Scientist: The target is signal peptidase I from Mycobacteriaceae, possibly just one domain of it: MSYDIEFWRTEPAEGLNDPNIYRPFKTSSTLSQKVVDFMEEPDVLALAEGYEISDATTGIQLRYTRDAVVIHISYGHKDDPDSVIQTAYAIAKIVEHETGLTGYDPQIEERTGATQRAVEAYRYGIEMTQQVATNS

The starting design is an antibody Fv: VH: QVQLVQSGAEVKKPGASVKVSCKASGYTLLLRRINWVRQAPGQGLEWMGLISALTGRTNYAQKLQGRVTMTTDTSTSTAYMELRSLRSDDTAVYYCARTLPSKPESYWGQGTLVTVSS VL: DIQMTQSPSSLSASVGDRVTITCKASQNIIFLLGWYQQKPGKAPKRLIYSTSRLDSGVPSRFSGSGSGTEFTLTISNLQPEDFATYYCQQYLNRLYTFGQGTKLEIK

The predicted pose of the binder on its target:
């Protein structure tokens, strides 16, 4: 279970009007470099068709392929949730700038940027994860 | 100011174990990773492995799997590397290093000579 | 494991020269490459990370470039203190690898 940030394609596919068909977006070493530069303790892991950039300090993982970008945030950083969300939303801005995608936070059902509400939702997820561990 | 200070030189017989310490001052290891690197006399640098002090997660060089253990003690800000079943070709200077892949500033211990001879 | 092959293994140059050291990776490491300097009897010092980023206190006469599988370290206006051995290191997948080293001798 993780706190997730999604990225949506906002441009219609050229020559296609079906909202379920989107052209691939371009990912580049520039995106990877900017995210790695931003993170405190990054690792880059090669996947079958993309990369995962993870930060051990915050528990934030950016995964991207040709067709998708997602941020996953572990609930293990209960001591500094404000900083974790601020960092994740800053990374989301980097993704938006480099790809043209729109960041979306499904936990609060809003575009990325509502930091205070996201922090509250993240804290709730931390508490729920701890309650499950305690009851096991 | 960060400094990494390693334990003193060791002389060991084949089959023994050695445990090298690396004490950080001026910063906590809980937020940083430590690499271990060795260098045999007259040879190049060989990466041995790393430990993330925050998580305790380790990654070891394949040729050392099963013979090496890396640990940290957060109460003393000290990292340890233990190499077991020593052979003469394990004679080397062993370094600990804190380098971040995306940030400036890197720190290296002074090195620990481990001599393995019968 | 990803192999890193450096060339040349050694070279000699004069003060003021420009030298280039090359490193080849056995597979794509994108930009995850550092350069290290080591002087006899001393611990290594990192010069460059992420292919081209200078570490703290490293003079601007050092530069790095490349991507994918081929990378270069360039030292411009070579100084007497640049006599050393230079190593590249890749750090993809948390399994790091050093090149074999390049010994730079100053005439």
């Amino acid at each position: 279970m993780s706190y997730d940030i999604e990225f949506w394609r906002t441009e219609p596919a050229e020559g296609l009007n079906d909202p379920n068909i989107y052209r691939p977006f371009k990912t580049s070493s520039t995106l990877s470099q900017k995210v790695v530069d931003f993170m405190e303790e990054p690792d880059v892991l090669a996947l079958a068709e993309g990369y995962e950039i993870s930060d051990a300090t915050t528990g934030i993982q950016l995964r991207y392929t040709r067709d998708a970008v997602v941020i996953h945030i572990s609930y293990g950083h209960k001591d500094d949730p404000d900083s974790v969300i601020q960092t994740a939303y800053a990374i989301a801005k980097i993704v938006e700038h480099e790809t043209g995608l729109t960041g979306y936070d499904p936990q609060i059902e809003e575009r990325t940027g509502a930091t205070q509400r996201a922090v509250e939702a993240y804290r709730y997820g931390i508490e729920m994860t701890q309650q499950v561990a305690t009851n096991s | 100011q960060v400094q990494l200070v390693q334990s003193g030189a060791e002389v060991k017989k084949p089959g023994a174990s050695v445990k090298v310490s690396c004490k950080a001052s001026g910063y906590t290891l809980l937020l940083r990773r430590i690499n271990w690197v060795r260098q045999a006399p007259g040879q190049g640098l060989e990466w041995m492995g790393l430990i993330s002090a925050l998580t305790g997660r380790t990654n070891y060089a394949q040729k050392l799997q099963g013979r090496v253990t890396m640990t940290t003690d957060t109460s003393t800000s000290t990292a340890y590397m233990e190499l077991r079943s020593l052979r003469s070709d394990d004679t080397a200077v062993y370094y600990c290093a804190r380098t971040l892949p995306s940030k400036p500033e890197s720190y290296w211990g002074q090195g620990t000579l481990v001599t393995v001879s019968s | 494991d990803i192999q890193m092959t450096q060339s040349p293994s050694s070279l000699s140059a004069s003060v003021g020269d420009r030298v280039t050291i090359t490193c080849k990776a056995s597979q794509n490491i994108i930009f995850l490459l550092g350069w290290y300097q080591q002087k006899p009897g001393k611990a290594p010092k990192r010069l460059i990370y992420s292919t081209s980023r200078l570490d703290s206190g490293v003079p601007s006469r050092f530069s790095g470039s490349g991507s994918g599988t081929e990378f270069t370290l360039t030292i411009s206006n070579l100084q007497p203190e640049d006599f050393a051995t230079y190593y590249c290191q890749q750090y993809l997948n948390r399994l790091y690898t050093f090149g074999q080293g390049t010994k730079l001798e100053i005439k």

How does it sit?

Colleague: Every structure and outcome here is predicted, with no experimental check. H: and L: mark heavy and light chain residues, numbered sequentially along each chain, and unprefixed residues are the target's.

The antibody covers a helix, a loop and neighbouring strands. H:Arg32, H:Arg33, L:Arg53 and L:Arg94 form salt bridges with an acidic stretch from Asp37 to Asp43. L:Phe31 rests on the helix, L:Leu32 and L:Leu92 meet Val44, and L:Asn93 hydrogen-bonds to the strand's backbone.

Scientist: Does tyrosine in place of H:Lys103 strengthen predicted binding?

Colleague: No, it gets far weaker. The lysine hydrogen-bonds to the backbone of Asp37, whereas the tyrosine design has no reliable pose. A flexible, positive side chain probably suits this acidic helix end better than a ring.

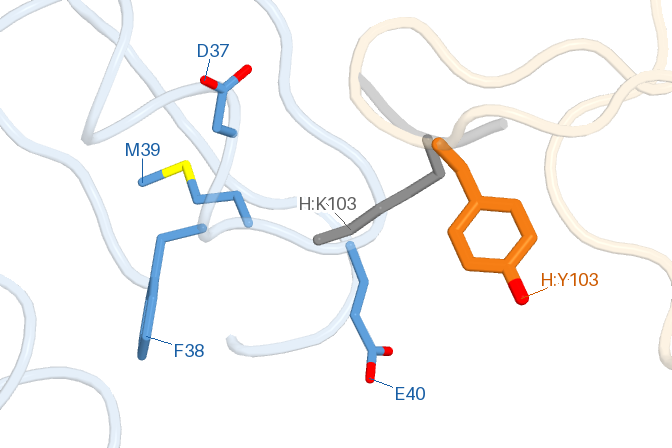
Tyrosine in place of H:Lys103 near Asp37 and Met39, with the old side chain gray, the new one orange and target residues blue. Throughout, dashed lines are the polar contacts of just the one model drawn; the text follows the consensus of the predictions, so the two can differ.

Scientist: True or false: with lysine in place of L:Arg94, predicted binding is less tight than the working design's.

Colleague: True, by a wide margin. Arginine lies against Asp43 and forms a salt bridge with it, but with lysine the placement becomes uncertain. Charge alone seems insufficient, perhaps because arginine's flat tip offers more hydrogen bonds.

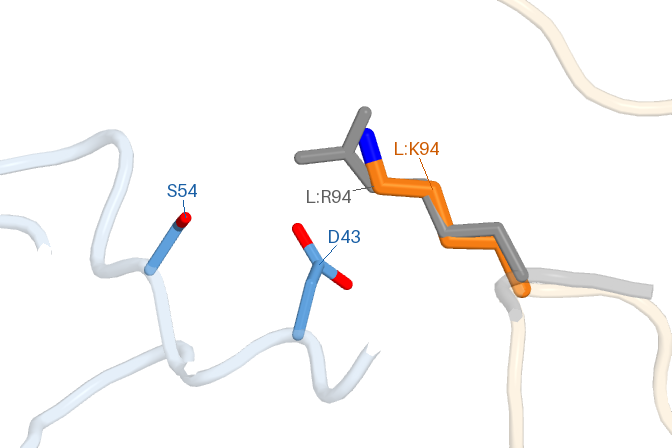
Lysine in place of L:Arg94, with Asp43 and Ser54.

Scientist: With tyrosine in place of H:Arg32, is modelled binding tightened or loosened?

Colleague: Seemingly neither. The salt bridge to Glu40 goes, and the tyrosine meets Trp8 in a different pose, so this says little about the original site. We keep arginine.

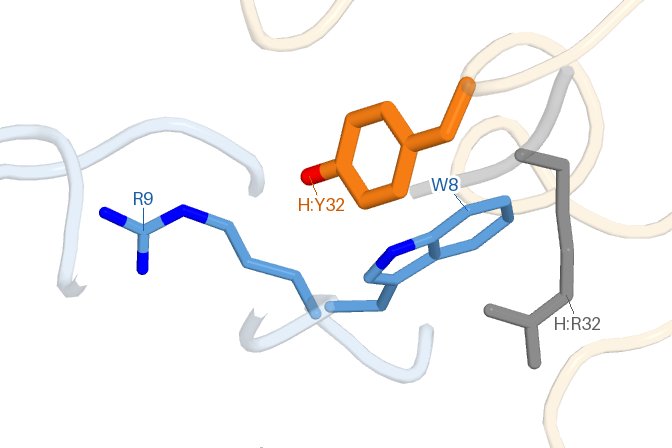
Tyrosine in place of H:Arg32 near Trp8 and Arg9, with the old binder laid onto the new pose.

Scientist: How would you rate isoleucine in place of H:Leu54, isoleucine in place of L:Leu32 and proline in place of L:Arg53, together, for predicted affinity?

Colleague: Strongly negative, most likely. The original residues touch Thr57, Val44 and Asp37 respectively, and the new design finds no dependable fit. Proline cannot make the Asp37 salt bridge, but the blame can't be divided.

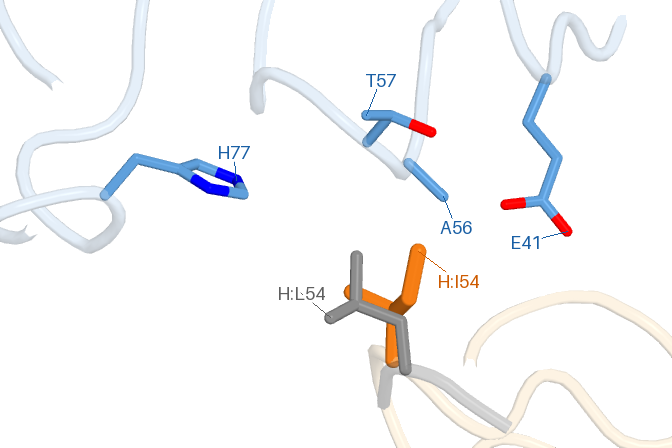
Isoleucine in place of H:Leu54 near Ala56 and Thr57, laid onto the earlier pose.

Scientist: What does serine in place of L:Leu32 do to predicted binding?

Colleague: It weakens it greatly, leaving the pose unsettled. Leucine makes a hydrophobic contact with Val44, and serine is presumably too small and polar to cover it.

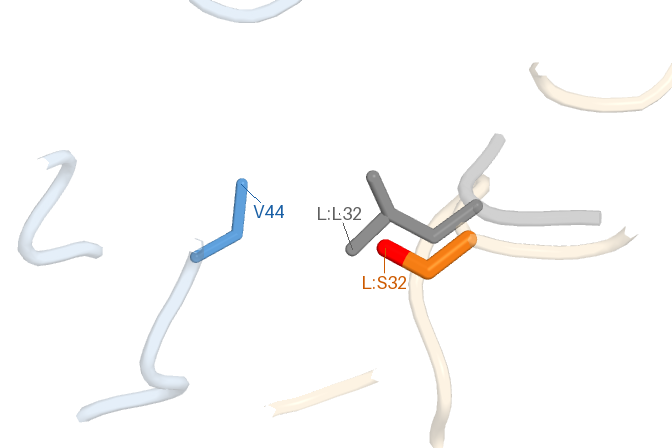
Serine in place of L:Leu32, with Val44.

Scientist: Do tyrosine in place of L:Ile30, proline in place of L:Leu32 and serine in place of L:Arg53 strengthen modelled binding?

Colleague: No, it falls sharply, and no clear arrangement emerges. The mutations disturb contacts with Tyr51, Val44 and Asp37 at once, so any could be responsible.

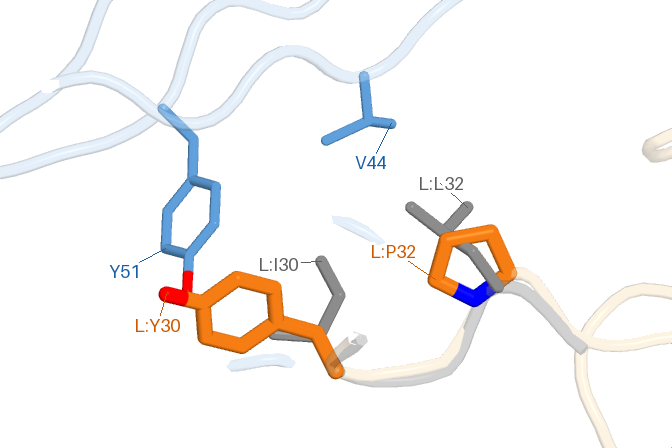
Tyrosine in place of L:Ile30 and proline in place of L:Leu32 near Tyr51 and Val44, laid onto the earlier pose.

Scientist: True or false: phenylalanine in place of L:Leu92 lowers predicted affinity.

Colleague: True, and steeply. Leucine fits against Val44, while the phenylalanine design can't be placed with confidence. Both are hydrophobic, so the ring may simply be too bulky.

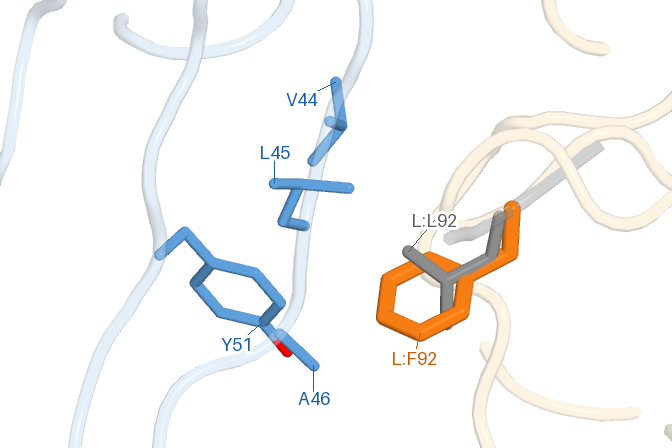
Phenylalanine in place of L:Leu92 near Val44, Leu45 and Tyr51, laid onto the earlier pose.

Scientist: Does tyrosine in place of H:Ser52 tighten or loosen the modelled binding?

Colleague: It tightens it, by the look of it. Serine only grazes Glu41 and Ala56. Tyrosine reaches both Asp43 and Ala56 and hydrogen-bonds to the aspartate, which plausibly outweighs H:Leu54 losing its packing against Thr57. This becomes the working design.

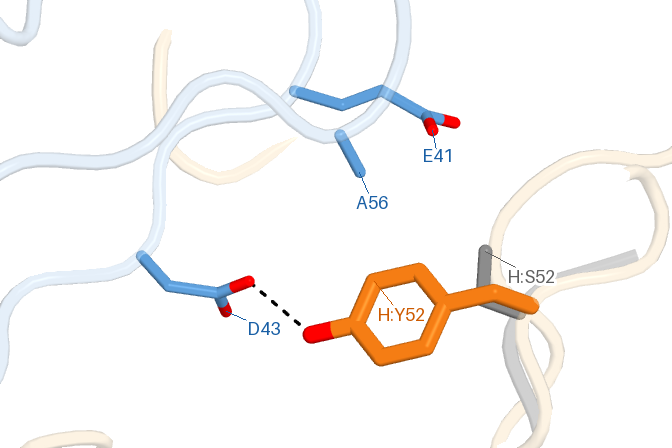
Tyrosine in place of H:Ser52, with Glu41, Asp43 and Ala56.

Scientist: Is glutamine in place of L:Arg94 positive, negative or null for predicted affinity?

Colleague: Very negative, most likely, with no trustworthy pose. Arginine now lies along Leu45 as well as pairing with Asp43, and neutral glutamine cannot form that salt bridge. Since lysine also fares badly, both charge and shape appear to matter.

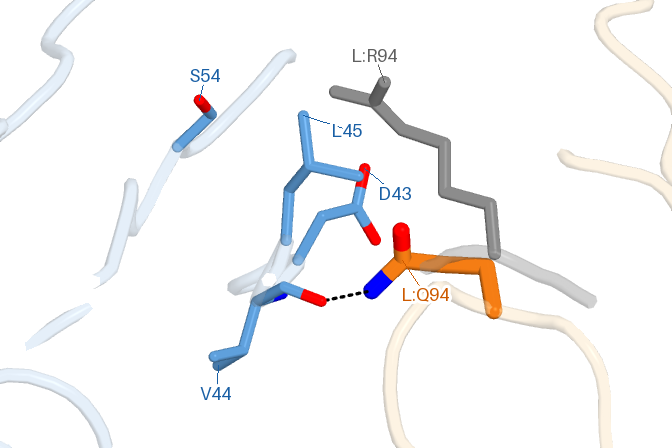
Glutamine in place of L:Arg94, with Asp43 and Leu45.

Scientist: What do valine in place of H:Lys103, alanine in place of L:Phe31 and isoleucine in place of L:Leu92 do to computed binding?

Colleague: They weaken it severely, and the docking becomes doubtful. Valine lacks the amine that reaches Asp37's backbone, alanine offers the helix little surface, and isoleucine reshapes the Val44 contact. Their separate costs are unknown.

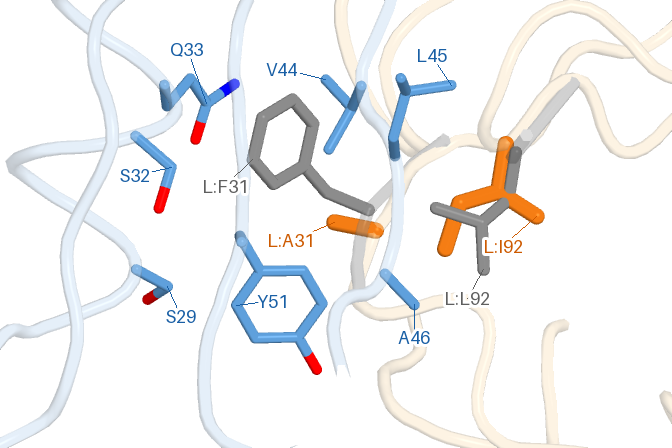
Isoleucine in place of L:Leu92 and alanine in place of L:Phe31 near Val44, Ser32 and Gln33, laid onto the earlier pose.

Scientist: Does phenylalanine in place of L:Asn93 strengthen predicted binding?

Colleague: No, it gets much weaker, without a convincing pose. Asparagine pairs backbone to backbone with Val44, touches Leu45 and hydrogen-bonds to Ala46's backbone. A large nonpolar ring probably disrupts that close approach.

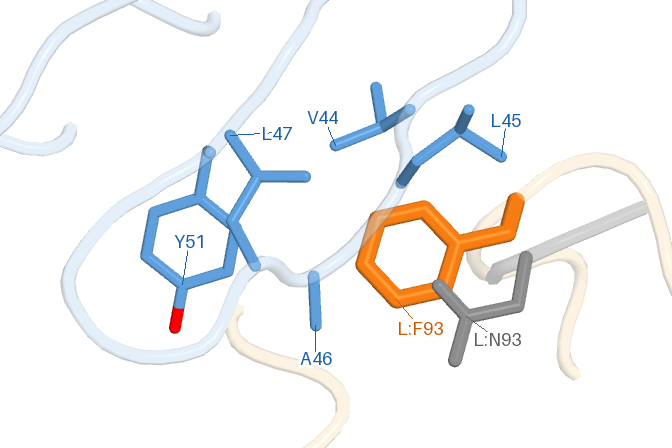
Phenylalanine in place of L:Asn93 near Val44, Leu45 and Ala46, laid onto the earlier pose.

Scientist: True or false: with lysine in place of L:Arg53, the antibody is expected to bind less tightly.

Colleague: False; predicted binding is roughly equal. Lysine preserves the salt bridge to Asp37, so either positive side chain seems adequate here. The working design retains arginine.

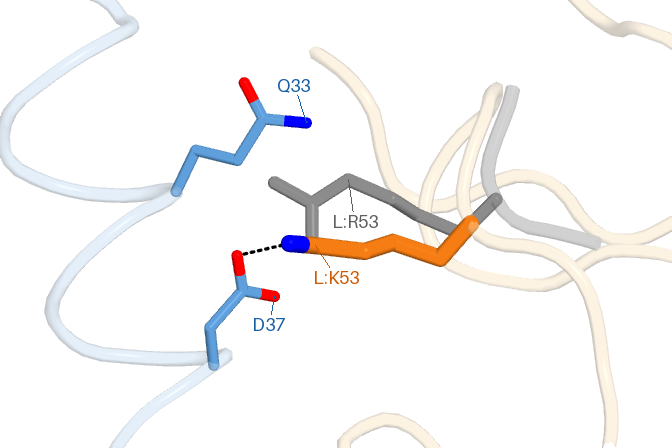
Lysine in place of L:Arg53, with Gln33 and Asp37.

Scientist: With arginine in place of H:Leu29, is predicted binding tightened or loosened?

Colleague: Tightened, apparently. Leucine has no lasting target contact, while arginine forms a salt bridge with Glu40. Nearby, H:Arg33 trades its hydrogen bond to Glu41's backbone for a salt bridge with that residue, and H:Arg32 loses a hydrogen bond to Thr57. L:Arg53 also settles against Gln33. Extra positive charge likely suits the acidic loop, and the mutation carries forward.

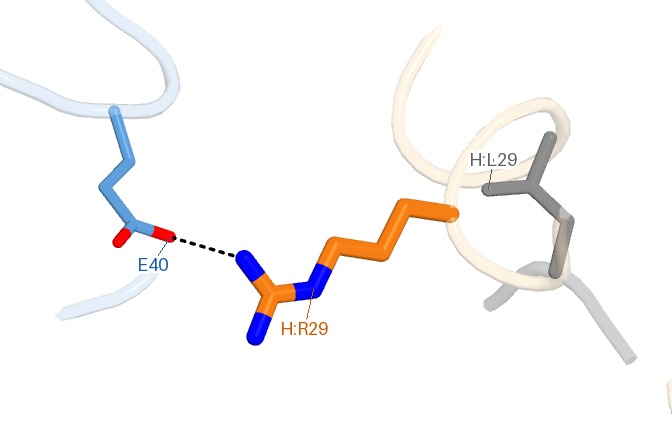
Arginine in place of H:Leu29, with Glu40.

Scientist: How does glutamine in place of H:Leu54 rate for modelled affinity?

Colleague: Null, most likely. Either side chain merely brushes Thr57, which may explain the indifference. Leucine stays.

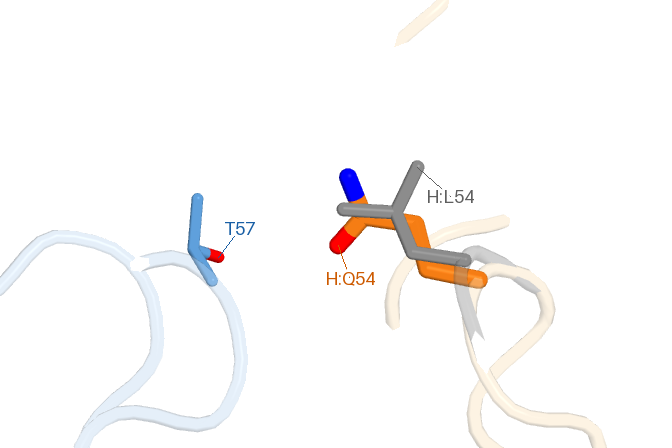
Glutamine in place of H:Leu54, with Thr57.

Scientist: What do tyrosine in place of H:Arg98, phenylalanine in place of H:Pro101 and glutamine in place of L:Arg94 do to predicted binding?

Colleague: They weaken it drastically. Salt bridges to Glu41 and Asp43 disappear, along with the proline's contact with Pro42. In a different pose, the phenylalanine meets Trp8, Glu11, Thr102 and Tyr104, the glutamine bonds to Pro106's backbone, and the tyrosine finds no steady partner. The glutamine is damaging even alone, so the other mutations can't be judged.

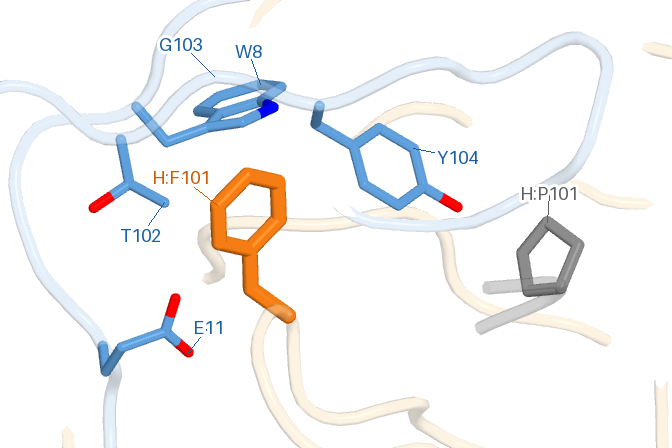
Phenylalanine in place of H:Pro101 near Trp8, Glu11 and Tyr104, with the old binder laid onto the new pose.

Scientist: Do leucine in place of H:Tyr52, leucine in place of L:Ile30 and glycine in place of L:Ser50 strengthen computed binding?

Colleague: Yes, and they join the working design, though the contacts don't explain the gain. H:Leu52 gives up the Asp43 hydrogen bond and only skims Asp43 and Ala56. L:Leu30 still meets Tyr51, and L:Gly50 grazes Gln33 as serine does. H:Pro101 also loses its packing against Pro42, and L:Arg53 against Gln33. No single mutation can take the credit.

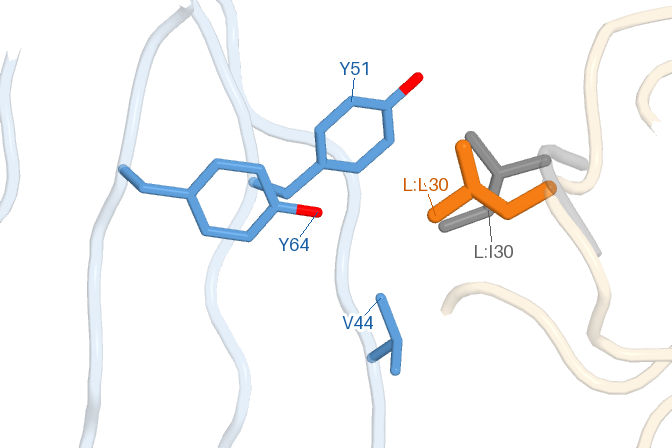
Leucine in place of L:Ile30, with Val44, Tyr51 and Tyr64.

Scientist: True or false: alanine in place of L:Phe31 loosens predicted binding.

Colleague: True. The ring spreads across Ser32, Gln33 and Val36, while alanine hardly reaches Gln33. H:Ser102 also loses its hydrogen bond to Met39's backbone, suggesting the ring helps seat neighbouring loops. Phenylalanine stays.

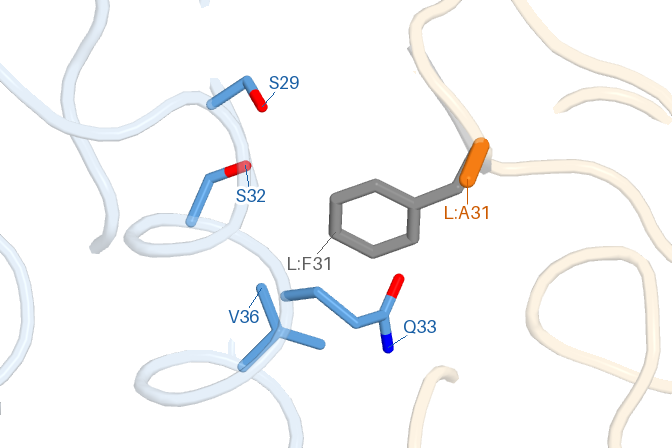
Alanine in place of L:Phe31, with Ser32, Gln33 and Val36.

Scientist: Which design comes out best overall?

Colleague: The one carrying H:Arg29, H:Leu52, L:Leu30 and L:Gly50: VH: QVQLVQSGAEVKKPGASVKVSCKASGYTRLLRRINWVRQAPGQGLEWMGLILALTGRTNYAQKLQGRVTMTTDTSTSTAYMELRSLRSDDTAVYYCARTLPSKPESYWGQGTLVTVSS VL: DIQMTQSPSSLSASVGDRVTITCKASQNILFLLGWYQQKPGKAPKRLIYGTSRLDSGVPSRFSGSGSGTEFTLTISNLQPEDFATYYCQQYLNRLYTFGQGTKLEIK

Its interface is confidently modelled, and it is predicted to bind far better than the start, although H:Arg29's salt bridge is not among its main contacts.

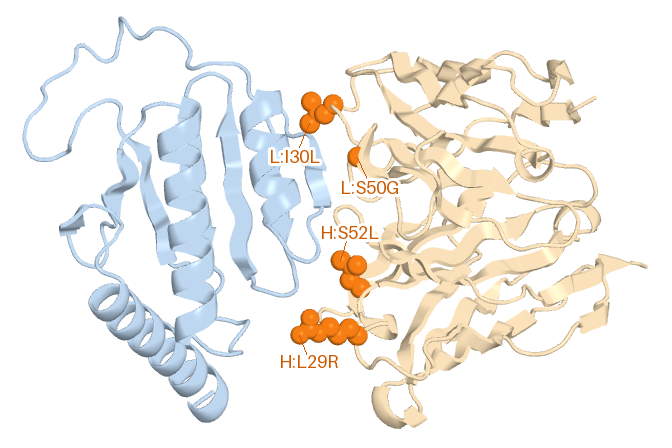
The final complex, with the target pale blue, the binder pale orange and side chains that differ from the start as orange spheres.

Scientist: So what does this target want from a binder?

Colleague: The predictions favor positive side chains along the acidic stretch: arginines at H:29, H:32, H:33 and H:98 around Glu40, Glu41 and Asp43, and lysine at H:103 by the helix end. Asp37 accepts arginine or lysine at L:53, but Asp43 appears to need arginine at L:94.

They also favor closely fitted hydrophobic contacts, with phenylalanine at L:31 on the helix and leucines at L:32 and L:92 on Val44, plus asparagine at L:93 along the strand. H:54 seems more forgiving. Avoid rings at H:103, L:92 and L:93, shrinking L:31 or L:32, and replacing L:Arg94.